Swapping side chains on a minibinder for a bacterial nucleotidyltransferase domain protein

The target is a nucleotidyltransferase domain protein from bacteria.

Target sequence: MIDKKTIEEVKNRLVKTYNPLAIYIFGSYAWGSPTEDSDLDLLIIIDKSNEKSYSRSIAGHKALFGVGISKDIIIYTKEEFDKISENITTLGYKIKREGELIYARA

Starting binder sequence: NQEEEEEARELLREVDEEYERFKNVARELVEDPEELIRDVKELYLDTRRNGSLVELKNFIKLLKKLKRAIRAAQ

In silico complex, binder last:
């Protein structure tokens, strides 16, 4: 189980790293019953990226080194997220409707 | 304790194996593989030197996901 202090630290590090538009928690921590083996599933929405999608998360894994949590990180641009979340059957749609928004840029 | 030390040794072996597999996949399939490998290498070294059991597991998962994503991008 991950406490609120740890979530805040994760948020602060990811905001510093990505300057994102938004950060969501999804998966069992948002809509399920997390266990000790459960990942903290994180979605980070950014403006733009020149990186291939699979490379974007490396910086986040570096930034969260030492926090001591099991985690998974996905990075989409706003355009990518809007497109993938239009279809009601996608994970993106579910995250938009049922995910826990922990950060939004003013 | 002795169980955690044994698990750590097993996970360190897996970290090394998965890192080599990742490098092989990257060198085969990625346009500029050495840039990607350099990005991952820093985390690999930190994980090897300072990683807790959770960080070892996290890195293994990252490497497996990177390999899958690289193959899917073909």
């Amino acid at each position: 189980m991950i406490d609120k202090k740890t979530i805040e630290e994760v948020k602060n590090r990811l905001v510093k790293t990505y300057n994102p538009l938004a950060i969501y928690i999804f998966g069992s921590y948002a809509w399920g019953s997390p266990t000790e083996d459960s990942d903290l599933d994180l979605l980070i929405i950014i403006d733009k990226s020149n990186e291939k999608s699979y490379s974007r998360s490396i910086a986040g894994h570096k930034a969260l080194f030492g926090v001591g949590i099991s985690k998974d990180i996905i990075i989409y641009t706003k355009e990518e997220f809007d497109k993938i979340s239009e279809n009601i059957t996608t994970l993106g749609y579910k995250i938009k409707r049922e995910g826990e928004l922990i950060y939004a840029r003013a | 304790n002795q169980e955690e030390e044994e698990e750590a040794r097993e996970l360190l072996r897996e970290v090394d194996e998965e890192y080599e597999r990742f490098k092989n996949v990257a060198r085969e399939l990625v346009e500029d593989p050495e840039e990607l490998i350099r990005d991952v290498k820093e985390l690999y070294l930190d994980t090897r030197r300072n990683g807790s059991l959770v960080e070892l597991k996290n890195f293994i998962k990252l490497l497996k996901k990177l390999k899958r994503a690289i193959r899917a991008a073909q």

Every structure and outcome here comes from a model's prediction, not from an experiment.

Q: The starting binder is our template, the design each mutant is built on and compared with. Its D39, in helix 2, sits near the target's like-charged E51 and makes a backbone hydrogen bond to target K62. What's the binding verdict on D39A?

A: Indifferent: no real change is predicted, so the template keeps D39. Alanine gives up both interactions and rests against target I58. The gains and losses may simply cancel.

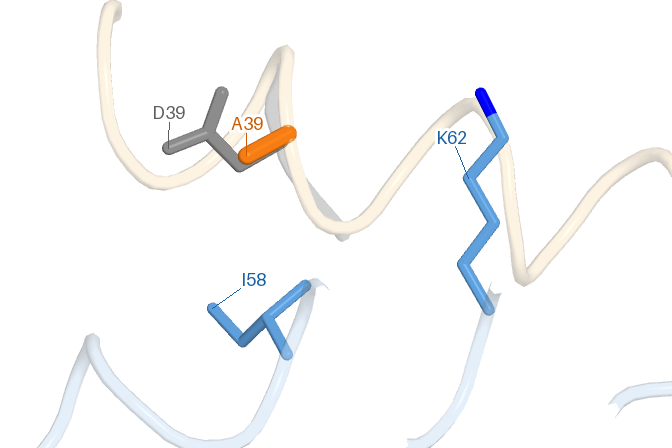
Binder swap D39A beside target I58 and K62, with the old side chain in gray, the new one in orange and target residues in blue. Only one of the repeated predictions is pictured each time, with dashes for its possible hydrogen bonds; the text counts only contacts that most of the models share.

Q: In the binder's helix 2, L43 lies against target H61, K62 and F65, and N50 also touches F65. In helix 3, N58 hydrogen-bonds to the backbone of target I69. Would ordering L43W, N50I and N58G together give me a better binder than I have now?

A: No, a worse binder is predicted, and the swaps are dropped. W43 and I50 keep the same partners, but G58 has no stable contact. Binder V40 also loses target I58, and binder K61 loses its bond to target S70. Glycine may cost both a hydrogen bond and helix stability, though this mutant can't single it out.

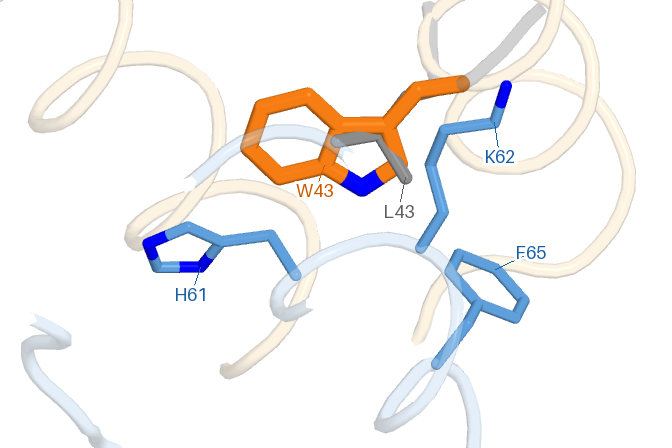
Binder swap L43W with target H61, K62 and F65.

Q: Binder L66, in helix 3, nestles against target Y54 and I58. Which direction does affinity move with L66Y?

A: Steeply downward, in the prediction, so leucine stays. Tyrosine keeps both neighbors and even adds hydrogen bonds to target S57 and the I58 backbone. The contacts don't explain the drop, but a large ring with a polar tip may fit this spot poorly.

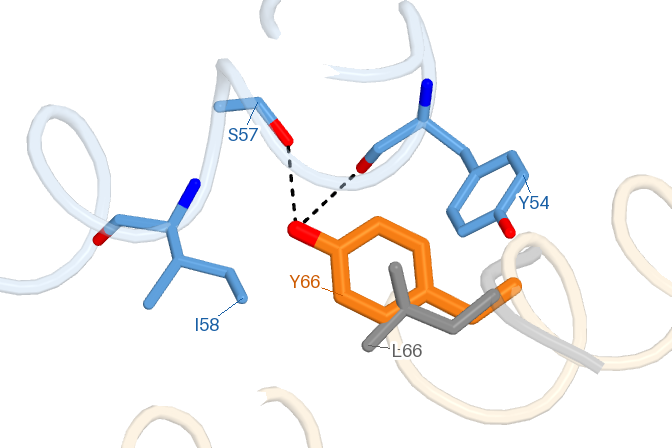
Binder swap L66Y with target Y54, S57 and I58.

Q: Along the binder's helix 3, L62 touches target H61, L66 touches target Y54 and I58, and I70 also meets Y54. Would L62R, L66V and I70T strengthen the binder's grip?

A: No, the predicted grip is far weaker, and the template is unchanged. The model can't place this mutant on the target with confidence. Making one hydrophobic side chain charged, another shorter and another polar probably strips away too much of the helix's binding face.

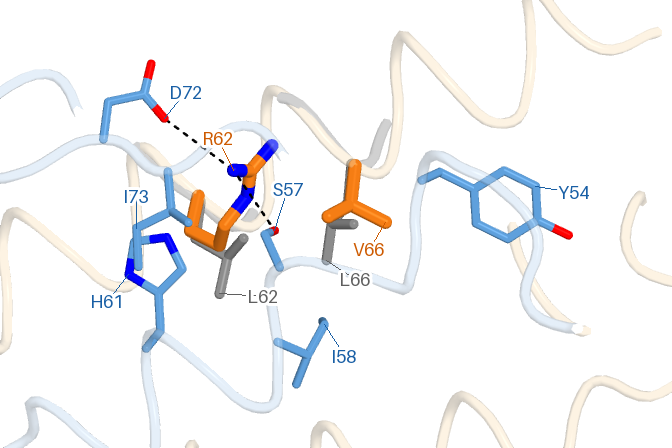
Binder swaps L62R and L66V with target Y54, S57, I58, H61, D72 and I73.

Q: Binder E55, in helix 3, leans on target F65 and hydrogen-bonds to the backbone of G66 in the same target loop. Would the binder bind better or worse after E55H?

A: Much worse, the model predicts, so E55 stays. Histidine still touches F65 but bonds to that residue's backbone instead of G66's, and binder V54 loses target G68. The loop may need glutamate's particular reach and charge.

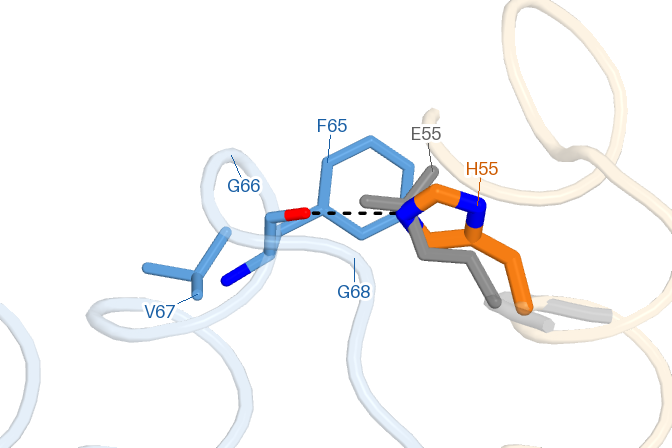
Binder swap E55H with target F65, G66, V67 and G68.

Q: Binder L62 sits against the target's helical residue H61. Is the L62N mutant predicted to strengthen or weaken binding?

A: Predicted to weaken it, so L62 remains. Asparagine keeps the H61 contact and adds a hydrogen bond to it, while binder K61 and A73 pick up contacts elsewhere. A polar group must shed water to enter an interface, and the new bond probably doesn't repay that cost.

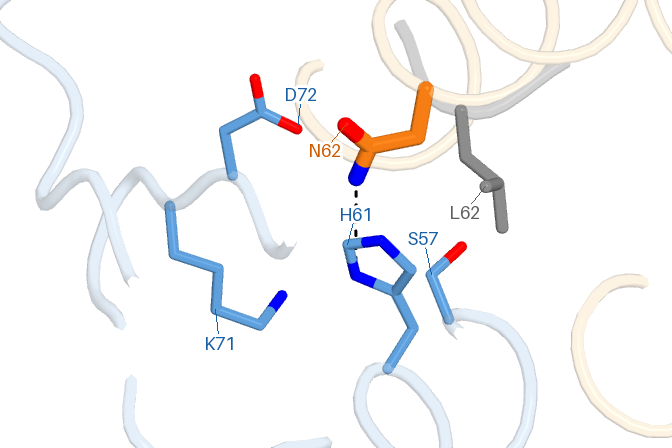
Binder swap L62N with target S57, H61, K71 and D72.

Q: Binder V40 touches target I58, binder N50 touches target F65, and binder L66 meets target Y54 and I58. What's the binding verdict on V40A, N50E and L66Q?

A: Unfavorable: much weaker predicted binding, and none is kept. A40 only grazes I58, E50 stays on F65, and Q66 leaves I58, touching Y54 and hydrogen-bonding to its backbone and to target S57. Binder V30 and A73 also reach Y54. Less hydrophobic cover for I58 is a plausible cause, though the swaps can't be separated.

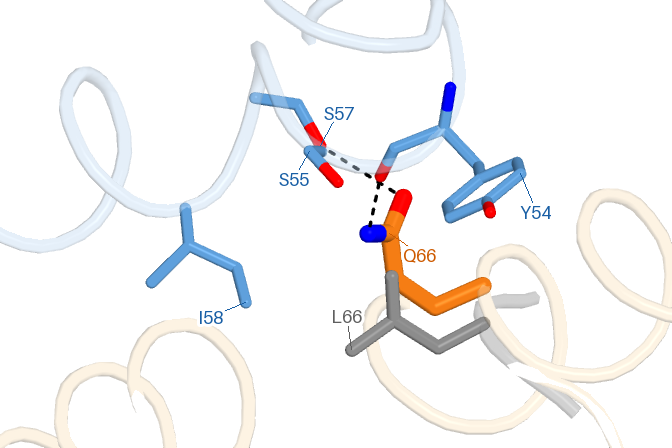
Binder swap L66Q with target Y54, S55, S57 and I58.

Q: Back at the target's loop, binder E55 touches F65 and bonds to the G66 backbone. Would ordering E55M give me a better binder?

A: No, a far worse one is expected, and glutamate stays. Methionine lies against F65 and G66 without the hydrogen bond, and binder V54 loses target I69, although binder K65 gains a salt bridge to target D39. Histidine and methionine both give up the G66 bond and the negative charge, suggesting that one or both matter.

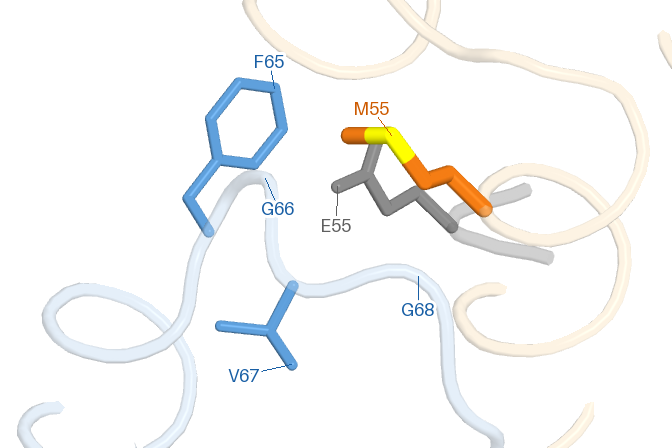
Binder swap E55M with target F65, G66, V67 and G68.

Q: Binder L36, in helix 2, skims target Y54, S55 and I58. Binder L43 covers target H61, K62 and F65, and binder E55 holds the loop at F65 and G66. Which way does affinity move with L36E, L43K and E55G?

A: Predicted affinity moves sharply downward, so the template stands. No reliable binding arrangement emerges. Adding charges near hydrophobic target residues while removing the glutamate probably disrupts several parts of the interface at once.

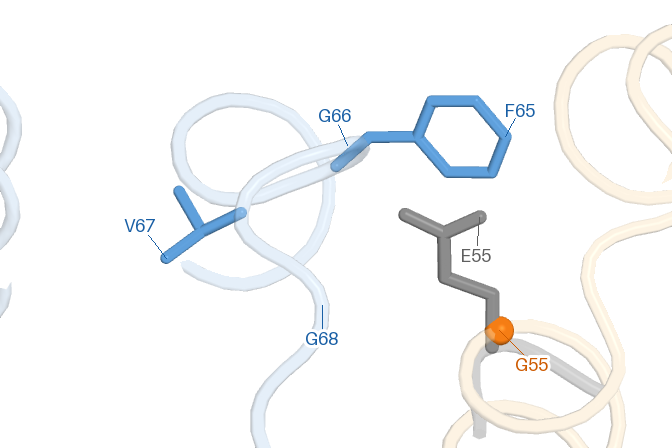
Binder swap E55G, with the mutant laid onto the template's pose, beside target F65, G66, V67 and G68.

Q: In helix 3, binder K61 forms a salt bridge with the target's D39 and a hydrogen bond with its S70. Binder L66 touches target Y54 and I58, and binder A73 just brushes Y54. Would K61D, L66F and A73L strengthen the grip?

A: No, they greatly weaken the modelled grip and are discarded. F66 keeps its neighbors and L73 settles on Y54, but D61 holds nothing steadily. Aspartate may be repelled by target D39, and phenylalanine may fit as poorly as tyrosine seemed to.

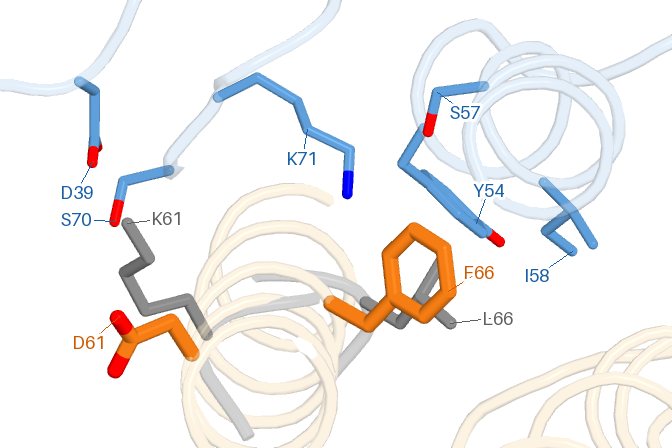
Binder swaps L66F and K61D with target D39, Y54, S57, I58, S70 and K71.

Q: Binder L36 lightly touches target Y54, S55 and I58, binder V54 rests on target G68 and I69, and binder A69 sits against target Y54. Would binding be better or worse after L36M, V54S and A69F?

A: Far worse, by prediction, so none carries forward. M36 contacts Y54 and I58, and F69 contacts Y54, but binder L66 loses that tyrosine and S54 hardly reaches the loop. Crowding around the tyrosine, a looser hold on the loop, or both could be responsible.

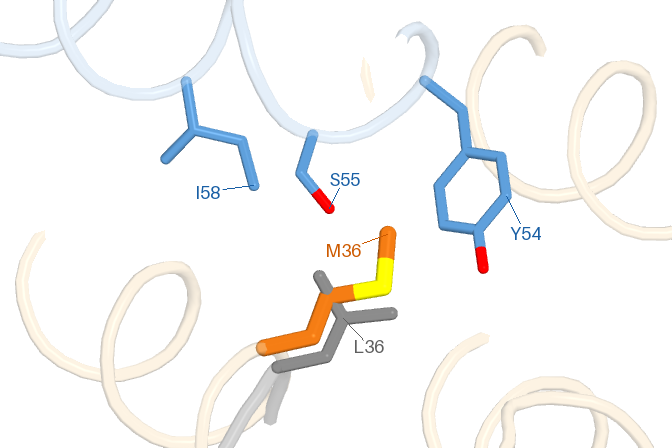
Binder swap L36M with target Y54, S55 and I58.

Q: Binder E42, in helix 2, forms a salt bridge with target K62. Is E42K predicted to strengthen or weaken binding?

A: Neither; predicted binding stays about the same, and the template keeps E42. The new lysine has only glancing contact with K62. Since even a charge reversal is tolerated, this bridge probably contributes little.

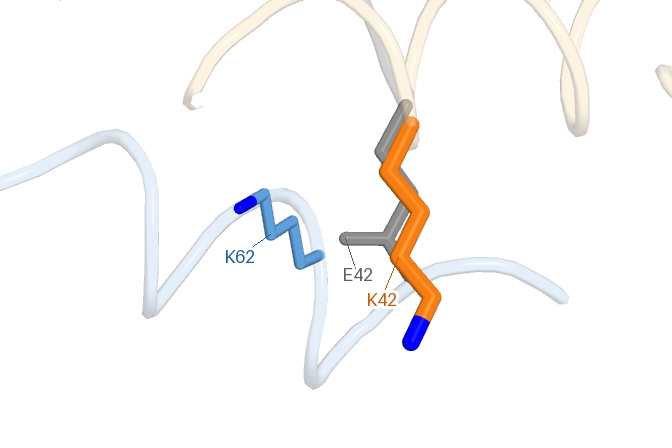
Binder swap E42K with target K62.

Q: Binder L36 skims target Y54, S55 and I58, binder E55 engages target F65 and G66, and binder L66 lies against Y54 and I58. What's the binding verdict on L36E, E55L and L66F?

A: Unfavorable: computed binding is much weaker, and the swaps are dropped. The model finds no convincing way to seat this mutant. Losing E55 could be enough, judging by the single swaps there, but the other changes may add to the damage.

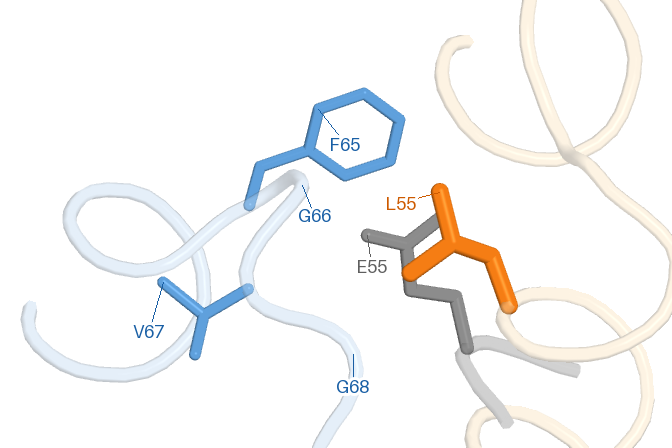
Binder swap E55L with target F65, G66, V67 and G68.

Q: Binder L43 spans target H61, K62 and F65, where a target helix gives way to a loop. Would ordering L43D give me a better binder?

A: No, the prediction is a far worse binder, so L43 stays. Aspartate retains only K62, although binder F59 now reaches H61. A short, charged side chain probably can't replace leucine's cover of the H61 and F65 rings, even with an opposite charge nearby.

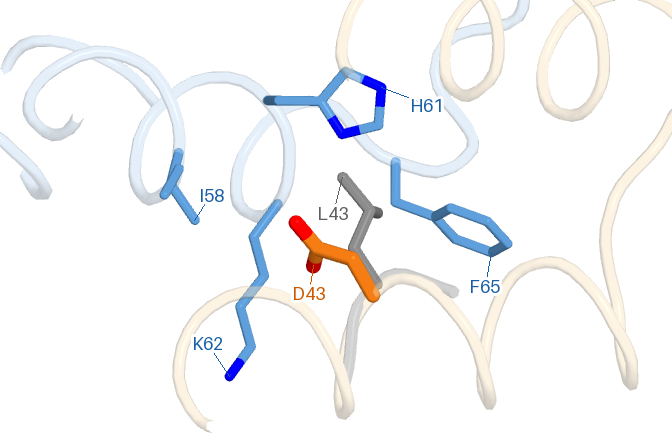
Binder swap L43D with target I58, H61, K62 and F65.

Q: In helix 2, binder D39 lies near target E51 and bonds through its backbone to target K62. Binder D46 rests on target F65, which binder T47 only grazes. Which direction does affinity move with D39Y, D46L and T47W?

A: Downward, the model says, leaving the template as it is. Y39 meets target I58, L46 stays on F65, and W47 touches K62 and F65. Some contacts appear elsewhere, but binder L43 loses target H61 and binder V54 loses target G68 and I69. The added bulk may nudge the binder out of its fit.

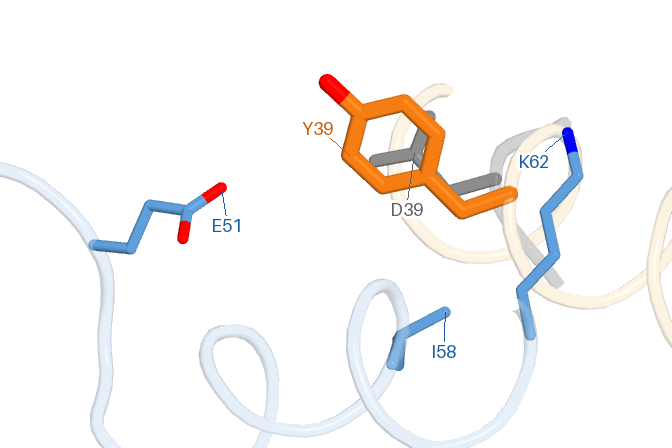
Binder swap D39Y with target E51, I58 and K62.

Q: Binder R38 and L45, in helix 2, have no lasting contact with the target, while binder A69, in helix 3, sits against target Y54. Would R38Q, L45R and A69G strengthen the grip?

A: Yes, they greatly strengthen predicted binding, and this mutant becomes the template. Q38 and R45 still don't engage the target. G69 scarcely touches Y54, and binder A73 now rests against that ring. Removing a methyl group may let the helix settle differently, or the helix 2 swaps may help the binder itself. No one swap can take the credit, and the A73 contact also appears in mutants that fare worse.

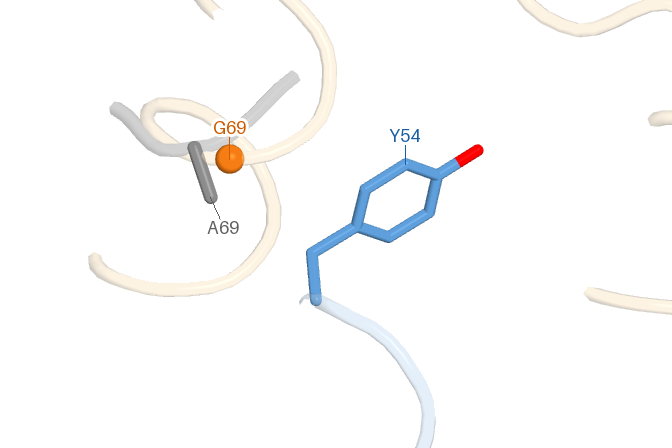
Binder swap A69G with target Y54.

Q: In the new template, R49 in helix 2 makes no consistent contact with the target. Would the binder bind better or worse after R49K?

A: Neither, predicted binding is similar, so R49 stays. Lysine finds no target partner either. It preserves the positive charge, which probably leaves little to change.

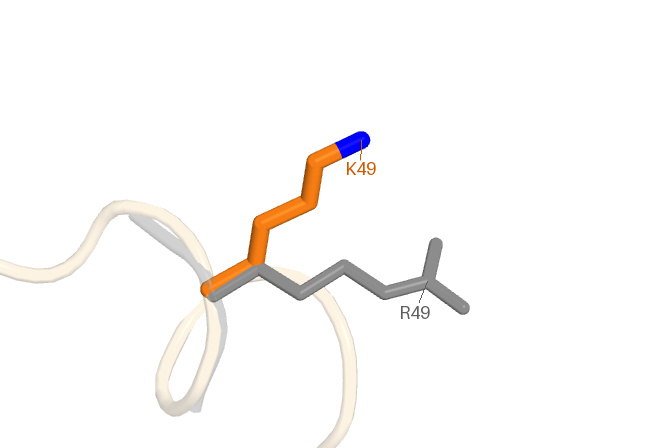
Binder swap R49K, with no target residue close enough to draw.

Q: Binder G51, in the loop between helices 2 and 3, lightly brushes target F65. Is G51R predicted to strengthen or weaken binding?

A: Predicted to strengthen it, and the swap joins the template. Arginine makes no stable target contact, and binder E42 loses its salt bridge with target K62, so the contacts don't explain the gain. An effect on the loop's shape or the binder's overall charge is possible.

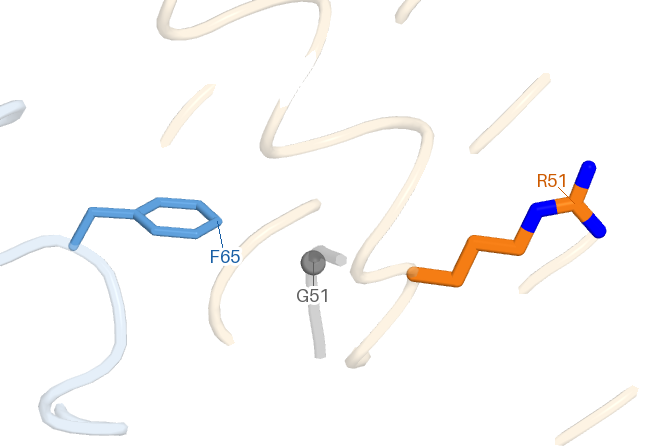
Binder swap G51R with target F65.

The best design overall carries R38Q, L45R, G51R and A69G. It is predicted to bind far better than the starting binder, and its interface is modelled with confidence.

Final binder sequence: NQEEEEEARELLREVDEEYERFKNVARELVEDPEELIQDVKELYRDTRRNRSLVELKNFIKLLKKLKRGIRAAQ

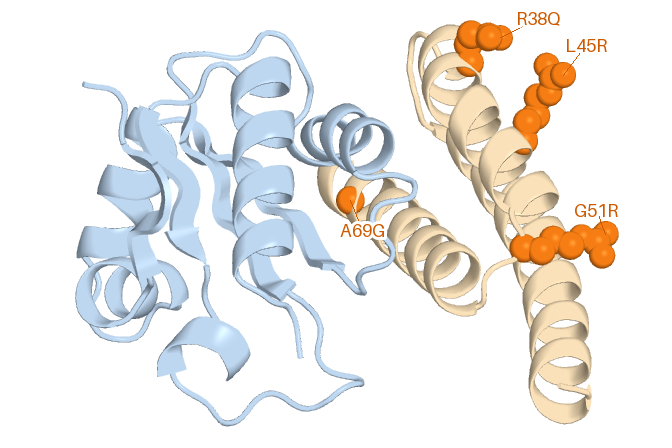
The whole final complex, with the target in pale blue, the binder in pale orange and side chains that differ from the start as orange spheres.

So what does this target want? The predictions favor medium-sized hydrophobic side chains against its Y54, I58, H61 and F65. On the binder, that means leucine at 43, 62 and 66, where every single swap tried lowers predicted binding, with V40, I70 and A73 filling out the surface. They also favor glutamate at binder position 55, which bonds to the target's G66 backbone and, in the final design, forms a salt bridge with target K71.

Around these, binder V54 rests on the target's loop from G68 to S70, binder N58 bonds to the backbone of target I69 and K71, and binder K61 and K65 pair with target D39 and D72, respectively. These look worth keeping, though none is tested alone. Binder positions 39 and 42 each tolerate the single swap tried.

The predictions argue against polar or charged replacements for those three leucines, an aromatic ring at binder position 66, and any of the tested substitutes for E55, even when new hydrogen bonds appear. The favored changes leave that core intact and fall at its edge or outside it: glycine at 69 in combination with Q38 and R45, and arginine in the binder's loop at 51.